The surface to keep in mind is one face of a helix, with exposed phenylalanines, charged residues around them and a short loop at its end. It belongs to an Apea-like HEPN domain-containing protein from Pseudomonadota, and a 94-residue minibinder covered it with its third and fourth helices, trailing its tail over the neighbouring surface. Every structure and binding effect here was computed, and none was measured.

The target sequence was: MTINTQAFSASEWIARNTRGGVHITAETQTAVSNFTTMWNFFESALCENRASVAAFEKLMSRCQPDAFPKDIAHTLVECITFWRFRYRTPHGFGDRFSNLHFRKSDRRDLVESVLSSDTAPAADELLALMIIVYRIRNNLFHGLKSFEKLNEQTKNLDNASRCMAAILTVVPSAIVHPERQLQLANA

The starting binder was: DESLEDILELAEERKIDKSFARILVRFIRHLRAKARESGSSSSSEFNVRIARRFIRRMIQEASPDDDEAFVERLIRFLRLVLDDSDDDDGDRRN

Predicted complex (target, then binder):
Amino acid sequence: MTINTQAFSASEWIARNTRGGVHITAETQTAVSNFTTMWNFFESALCENRASVAAFEKLMSRCQPDAFPKDIAHTLVECITFWRFRYRTPHGFGDRFSNLHFRKSDRRDLVESVLSSDTAPAADELLALMIIVYRIRNNLFHGLKSFEKLNEQTKNLDNASRCMAAILTVVPSAIVHPERQLQLANA
Amino acid sequence: DESLEDILELAEERKIDKSFARILVRFIRHLRAKARESGSSSSSEFNVRIARRFIRRMIQEASPDDDEAFVERLIRFLRLVLDDSDDDDGDRRN
Repeated sequence: MTINTQAFSASEWIARNTRGGVHITAETQTAVSNFTTMWNFFESALCENRASVAAFEKLMSRCQPDAFPKDIAHTLVECITFWRFRYRTPHGFGDRFSNLHFRKSDRRDLVESVLSSDTAPAADELLALMIIVYRIRNNLFHGLKSFEKLNEQTKNLDNASRCMAAILTVVPSAIVHPERQLQLANA
Repeated sequence: DESLEDILELAEERKIDKSFARILVRFIRHLRAKARESGSSSSSEFNVRIARRFIRRMIQEASPDDDEAFVERLIRFLRLVLDDSDDDDGDRRN
């Protein structure tokens, strides 16, 4: 028996052991890894390890979305714009939006209002962004019959990862260095 | 084509940020090129409205103009999101 001296690789395990895993692209593997990593930081640092819409609403009192540094504000505008293009159609909202599988408490009406409005308040946009990320996380593997279907989520996961990183940068937490947060706030 | 020239003339007349006009005109040209390729013209006005608001929010009236790297970044982003939205398959994941 030869001892394997390489570290464990989740991507190699998935490629060998799952339906369709061999067809997952390196780009998608990276996007999934980044997203799950950033979600764990986000939930731990900002939601006390228990993400919920109530936790996001509580988080809103810890920041001033109208006063975020310009580069952060631009990133969040890009994030909401990506989801406006992805989820809205001329007929309302498409199947991708339905497949977020909003639960009764998830404030679907708020998210729809933000995605439909060109002039939503920054606070409503920020809350909608967090809810969308939360729904993506909850459904990442739900109903997944073949792993290559994750290749359809690469841009969605990248957008969600950038969104969480931006929020983590500007909302005070023990994980992000106070000097970095102060520097960004004064930019 | 004549709508593109109208946008450019209006931008000069109203002294609208040149970067705004350049990005929007290039996006509209891209939309028209994709429509000719596919034979479909659906969602053109819808997509333009979303793009106009995005560009306006990214460019402040007092922001530096003539930053070609910033302009190219915004155009690349708009092309990426349009390509993502055009993959309309039934039975799609979120």

Each trial mutated the parent sequence, meaning the best design up to that point.

## Trial 1: Positions 50 and 91

As for Ile50 to Leu together with Asp91 to Arg, the binder ended up with better predicted binding. Leu50, in the third helix, rested against the target's Phe85 as isoleucine had, while Arg91, in the tail, found no lasting partner. The gains lay elsewhere: the binder's Leu82 joined in against that phenylalanine, and its Asp83 and Asp87 formed salt bridges to the target's Lys155. We cannot credit either mutation alone, and both were carried forward.

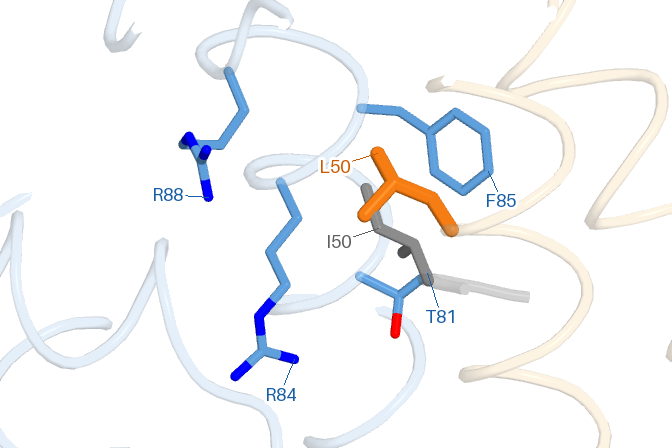
Ile50 to Leu, with the old side chain gray, the new one orange, and the target's Thr81, Arg84, Phe85 and Arg88 blue. The close-ups each come from a single predicted structure, whose polar contacts are dashed; the text goes by what most predictions agree on, which may be fewer bonds.

## Trial 2: Positions 57 and 66

Grafting Arg57 to Gln and Asp66 to Ile onto the parent sequence greatly loosened its predicted grip. The binder's Arg57 had lain against the target's Val77 and paired with its Glu125, while the binder's Asp66 had paired with the target's Lys70. The variant could not be placed reliably on the target and was dropped. Removing the charges behind those salt bridges is a plausible cause, though their shares cannot be separated.

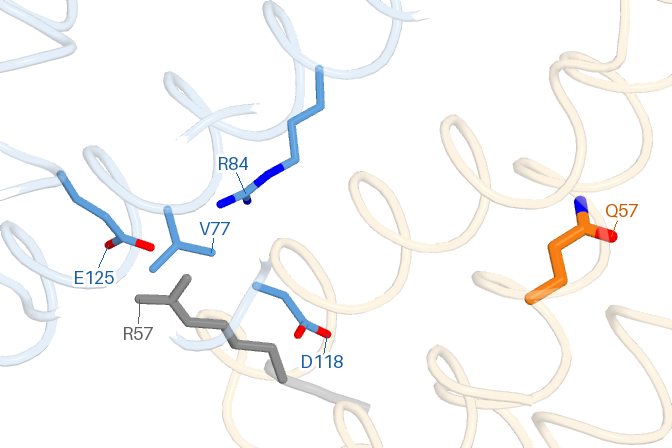
Arg57 to Gln, overlaid on the parent's pose, with the target's Val77, Arg84, Asp118 and Glu125.

## Trial 3: Position 50

Should Leu50 to Val be made, the prediction ran, recognition of the target would deteriorate. Valine still touched the target's Phe85, but the binder's Phe46, a turn away, lost contact with the target's Thr89 and Pro90. Perhaps the shorter side chain changed how this end of the helix sat against the loop. Leucine stayed.

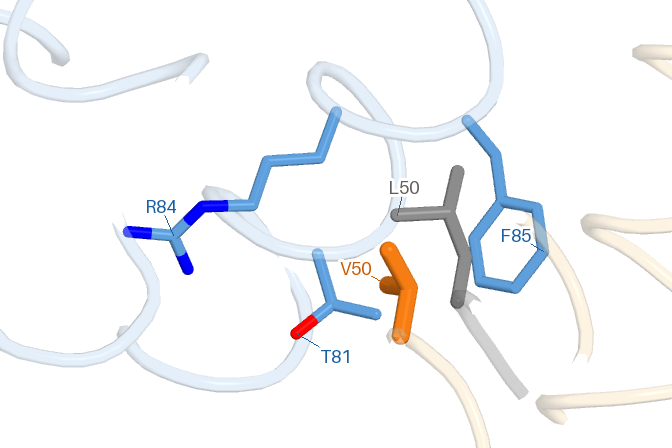
Leu50 to Val beside the target's Thr81, Arg84 and Phe85.

## Trial 4: Position 85

So here was the deal with the binder's Ser85 to Tyr: it was predicted to bind worse. Serine had only grazed the target's Phe85 and Arg96, and the much larger ring gained no real packing. Meanwhile the binder's Arg93 and Asn94 lost hydrogen bonds to the backbone of the target's Leu140 and Asn99, respectively. The bulk may have disturbed the tail, and serine was retained.

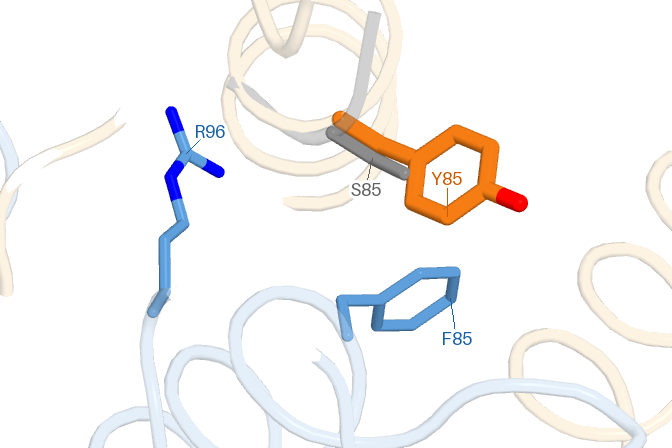
The binder's Ser85 to Tyr near the target's Phe85 and Arg96.

## Trial 5: Positions 88 and 94

Were the binder to take on Asp88 to Glu and Asn94 to Ser, the expected result would be little change in binding. Its Asp88 had leaned on the target's Arg96, and its Asn94 had hydrogen-bonded with the target's Arg86, Tyr87, Asn99 and Asn156. Both replacements hardly reached the target, which suggests that the tip of the tail contributed less than its contacts implied. Neither was kept.

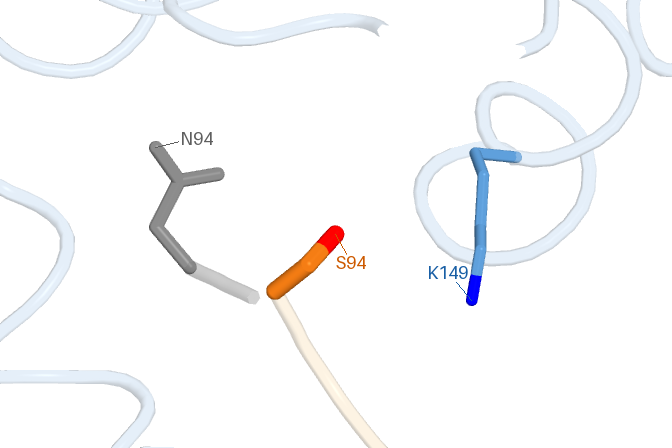
Asn94 to Ser, with the old binder overlaid on the new pose and the target's Lys149 drawn.

## Trial 6: Positions 46 and 54

With Phe46 to Trp and Phe54 to Leu, the modelled binder appeared to hold far less tightly. Its Phe46 had covered the target's loop at Arg88, Thr89 and Pro90, and its Phe54 had sat on the target's Val77, Glu78 and Thr81. No trustworthy arrangement of the complex emerged. Enlarging one ring or removing the other could have been responsible, and the pair was discarded.

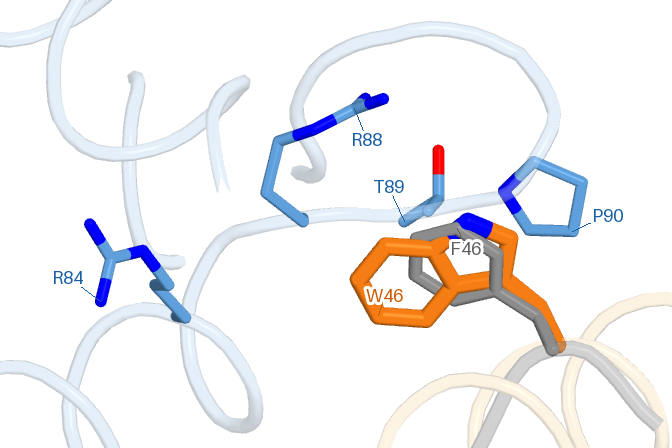
Phe46 to Trp with the target's Arg84, Arg88, Thr89 and Pro90.

## Trial 7: Position 54

As for Phe54 to Leu alone, predicted binding ended up far worse. Again the binder had no dependable placement, so this mutation was enough for a collapse like the previous one, leaving tryptophan's effect unknown. Leucine is hydrophobic too, but it probably could not span the target's Val77, Glu78 and Thr81 as a broad, flat ring did. Phenylalanine stayed.

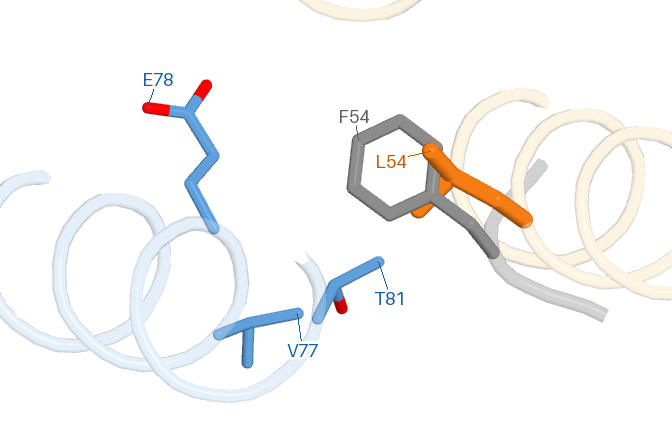
Phe54 to Leu with the target's Val77, Glu78 and Thr81.

## Trial 8: Position 43

Putting Ser43 to Gln into the parent sequence improved its computed grip. Serine had only brushed the target's Pro90, whereas glutamine hydrogen-bonded to the backbone of the target's Arg88. The extra reach likely secured this end of the third helix. The gain came even though the binder's Asp87 and Asp88 let go of the target's Lys155 and Arg96, and Gln43 was carried forward.

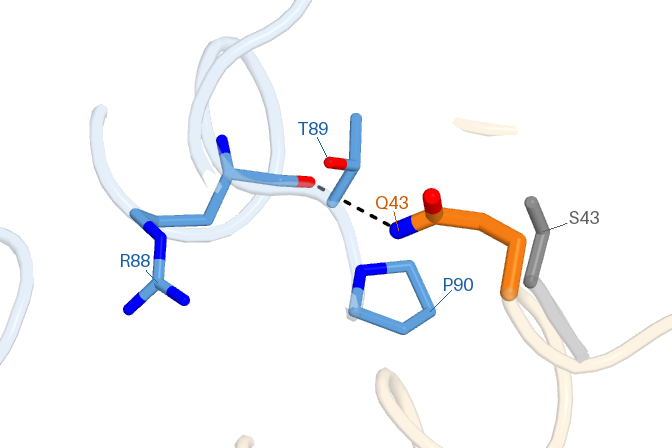
Ser43 to Gln beside the target's Arg88, Thr89 and Pro90.

## Trial 9: Positions 61 and 92

Should Glu61 to Leu and Arg92 to Gln be made together, recognition was predicted to improve. The binder's Leu61 settled on the target's Ala73 and His74, where glutamate had made little contact. Its Gln92 kept a backbone hydrogen bond to the target's Asn99, added a hydrogen bond to the target's Arg96, and lay against that arginine and the target's Glu152. The contacts lost in the previous trial also returned.

Better nonpolar packing could have helped, as could a neutral amide beside a positive charge, but neither was tested alone. Both mutations entered the parent sequence.

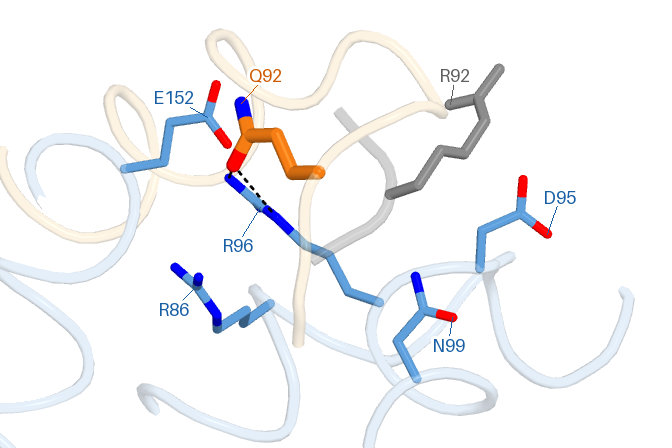
Arg92 to Gln among the target's Arg86, Asp95, Arg96, Asn99 and Glu152.

## Trial 10: Positions 42 and 62

Here was the story with Ser42 to Pro plus Ala62 to Phe: predicted binding was about the same. Proline, like serine, only skimmed the target's Pro90. The new phenylalanine reached the target's Ala73 and His74, but other packing slipped, including that of the binder's Phe54 on the target's Val77. Gains and losses may have cancelled, and the parent sequence stood.

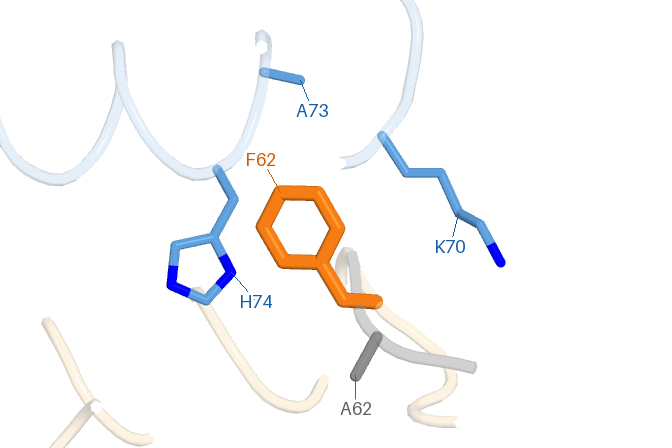
Ala62 to Phe near the target's Lys70, Ala73 and His74.

## Trial 11: Position 70

Were the binder to adopt Phe70 to Arg, the calculation said, binding would hardly change. Arginine preserved the packing on the target's His74 and added a hydrogen bond to it. However, the binder's Met58, Leu61 and Asp65 lost their respective contacts with the target's Glu78, Ala73 and Lys70. It looked like an even trade, and the mutation was left behind.

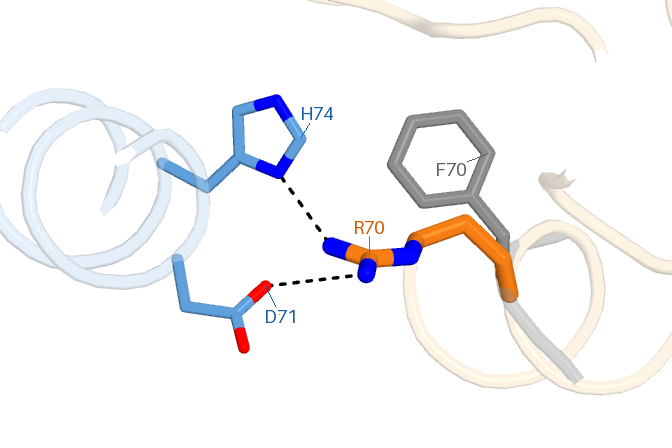
The binder's Phe70 to Arg beside the target's Asp71 and His74.

## Trial 12: Positions 54 and 81

With Phe54 to Val and Val81 to Leu, the binder appeared, in prediction, to bind less tightly. Val54 held on to the target's Thr81 but fell short of its Val77 and Glu78. The binder's Leu81 added contact with that threonine, yet its neighbours Phe77 and Leu80 came off the target's Phe82. The missing ring is a likely contributor, although the larger leucine may also have mattered. Both mutations were dropped.

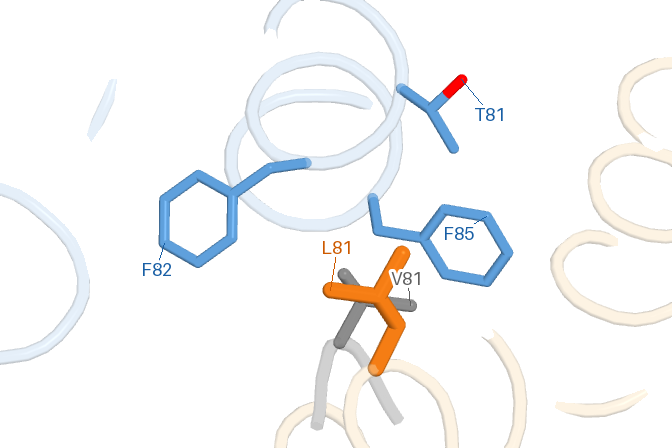
The binder's Val81 to Leu with the target's Thr81, Phe82 and Phe85.

## Trial 13: Positions 54 and 77

As for Phe54 to Asp with Phe77 to Leu, computed binding came out far worse. The binder shifted on the target, its Asp54 pairing with the target's Arg84 and its Leu77 failing to reach the target's Phe82. The binder's Met58 also left the target's His74 and Val77. A new salt bridge apparently could not repay so much lost packing, and the parent sequence was unchanged.

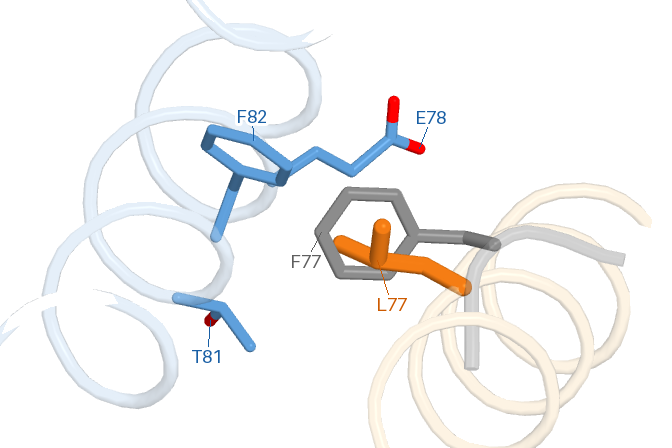
The binder's Phe77 to Leu with the target's Glu78, Thr81 and Phe82.

## Trial 14: Positions 87 and 93

Grafting Asp87 to Glu and Arg93 to Ala onto the parent sequence left its predicted grip essentially unchanged. The binder's Glu87 bridged to the target's Arg96 as well as its Lys155. Alanine gave up arginine's hydrogen bonds to the target's backbone at Asn139, Leu140 and His142, but the tail made fresh ones with the target's Asn99 and Glu152. Once more, individual tail contacts seemed dispensable. Neither mutation was adopted.

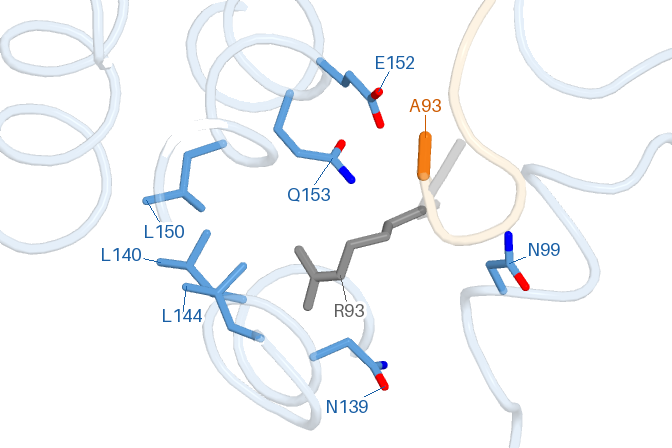
Arg93 to Ala with target residues including Asn99, Asn139, Leu140 and Glu152.

## Trial 15: Position 43

Should Gln43 to His be made, recognition was expected to continue much as before. Histidine exchanged the hydrogen bond to the backbone of the target's Arg88 for packing on its Thr89 and Pro90. Since glutamine had beaten serine, reaching this loop may have mattered more than the kind of contact made. Glutamine stayed.

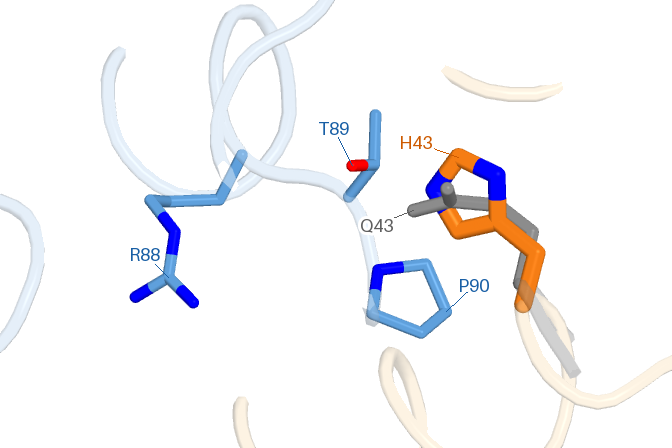
Gln43 to His beside the target's Arg88, Thr89 and Pro90.

## What the predictions favored

The best design came from trial 9 and was predicted to bind far better than the start, with a confidently modelled interface. It carried Ser43 to Gln, Ile50 to Leu, Glu61 to Leu, Asp91 to Arg and Arg92 to Gln.

Its sequence was: DESLEDILELAEERKIDKSFARILVRFIRHLRAKARESGSSSQSEFNVRLARRFIRRMIQLASPDDDEAFVERLIRFLRLVLDDSDDDDGRQRN

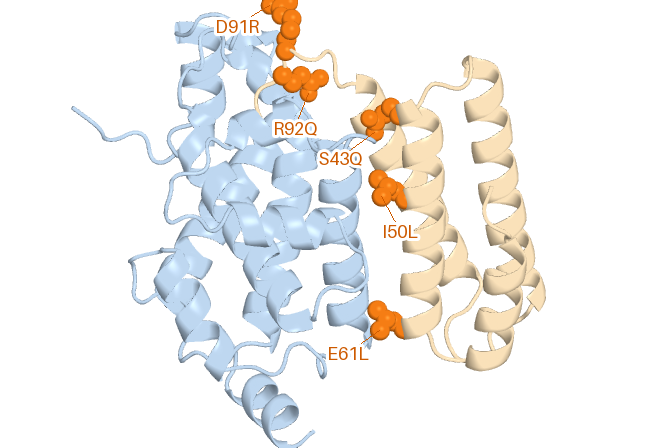
The whole final complex, with the target pale blue, the binder pale orange and side chains that differ from the start as orange spheres.

So what did this target want? The predictions favored broad hydrophobic cover along its helix, most clearly from the binder's Phe54 over the target's Val77, Glu78 and Thr81. Around that ring, the binder's Leu50, Phe77 and Val81 covered the target's Phe82 and Phe85, and the binder's Met58 and Leu61 extended the patch to the target's His74. At the edges, the favored design had a polar side chain at binder position 43 long enough to reach the loop, and complementary charges facing the target's Lys70, Glu125 and Lys155. The tail was more forgiving.

The predictions argued against shrinking binder positions 50 or 54, putting a bulky ring at binder position 85, or removing the charges of the binder's Arg57 and Asp66 together.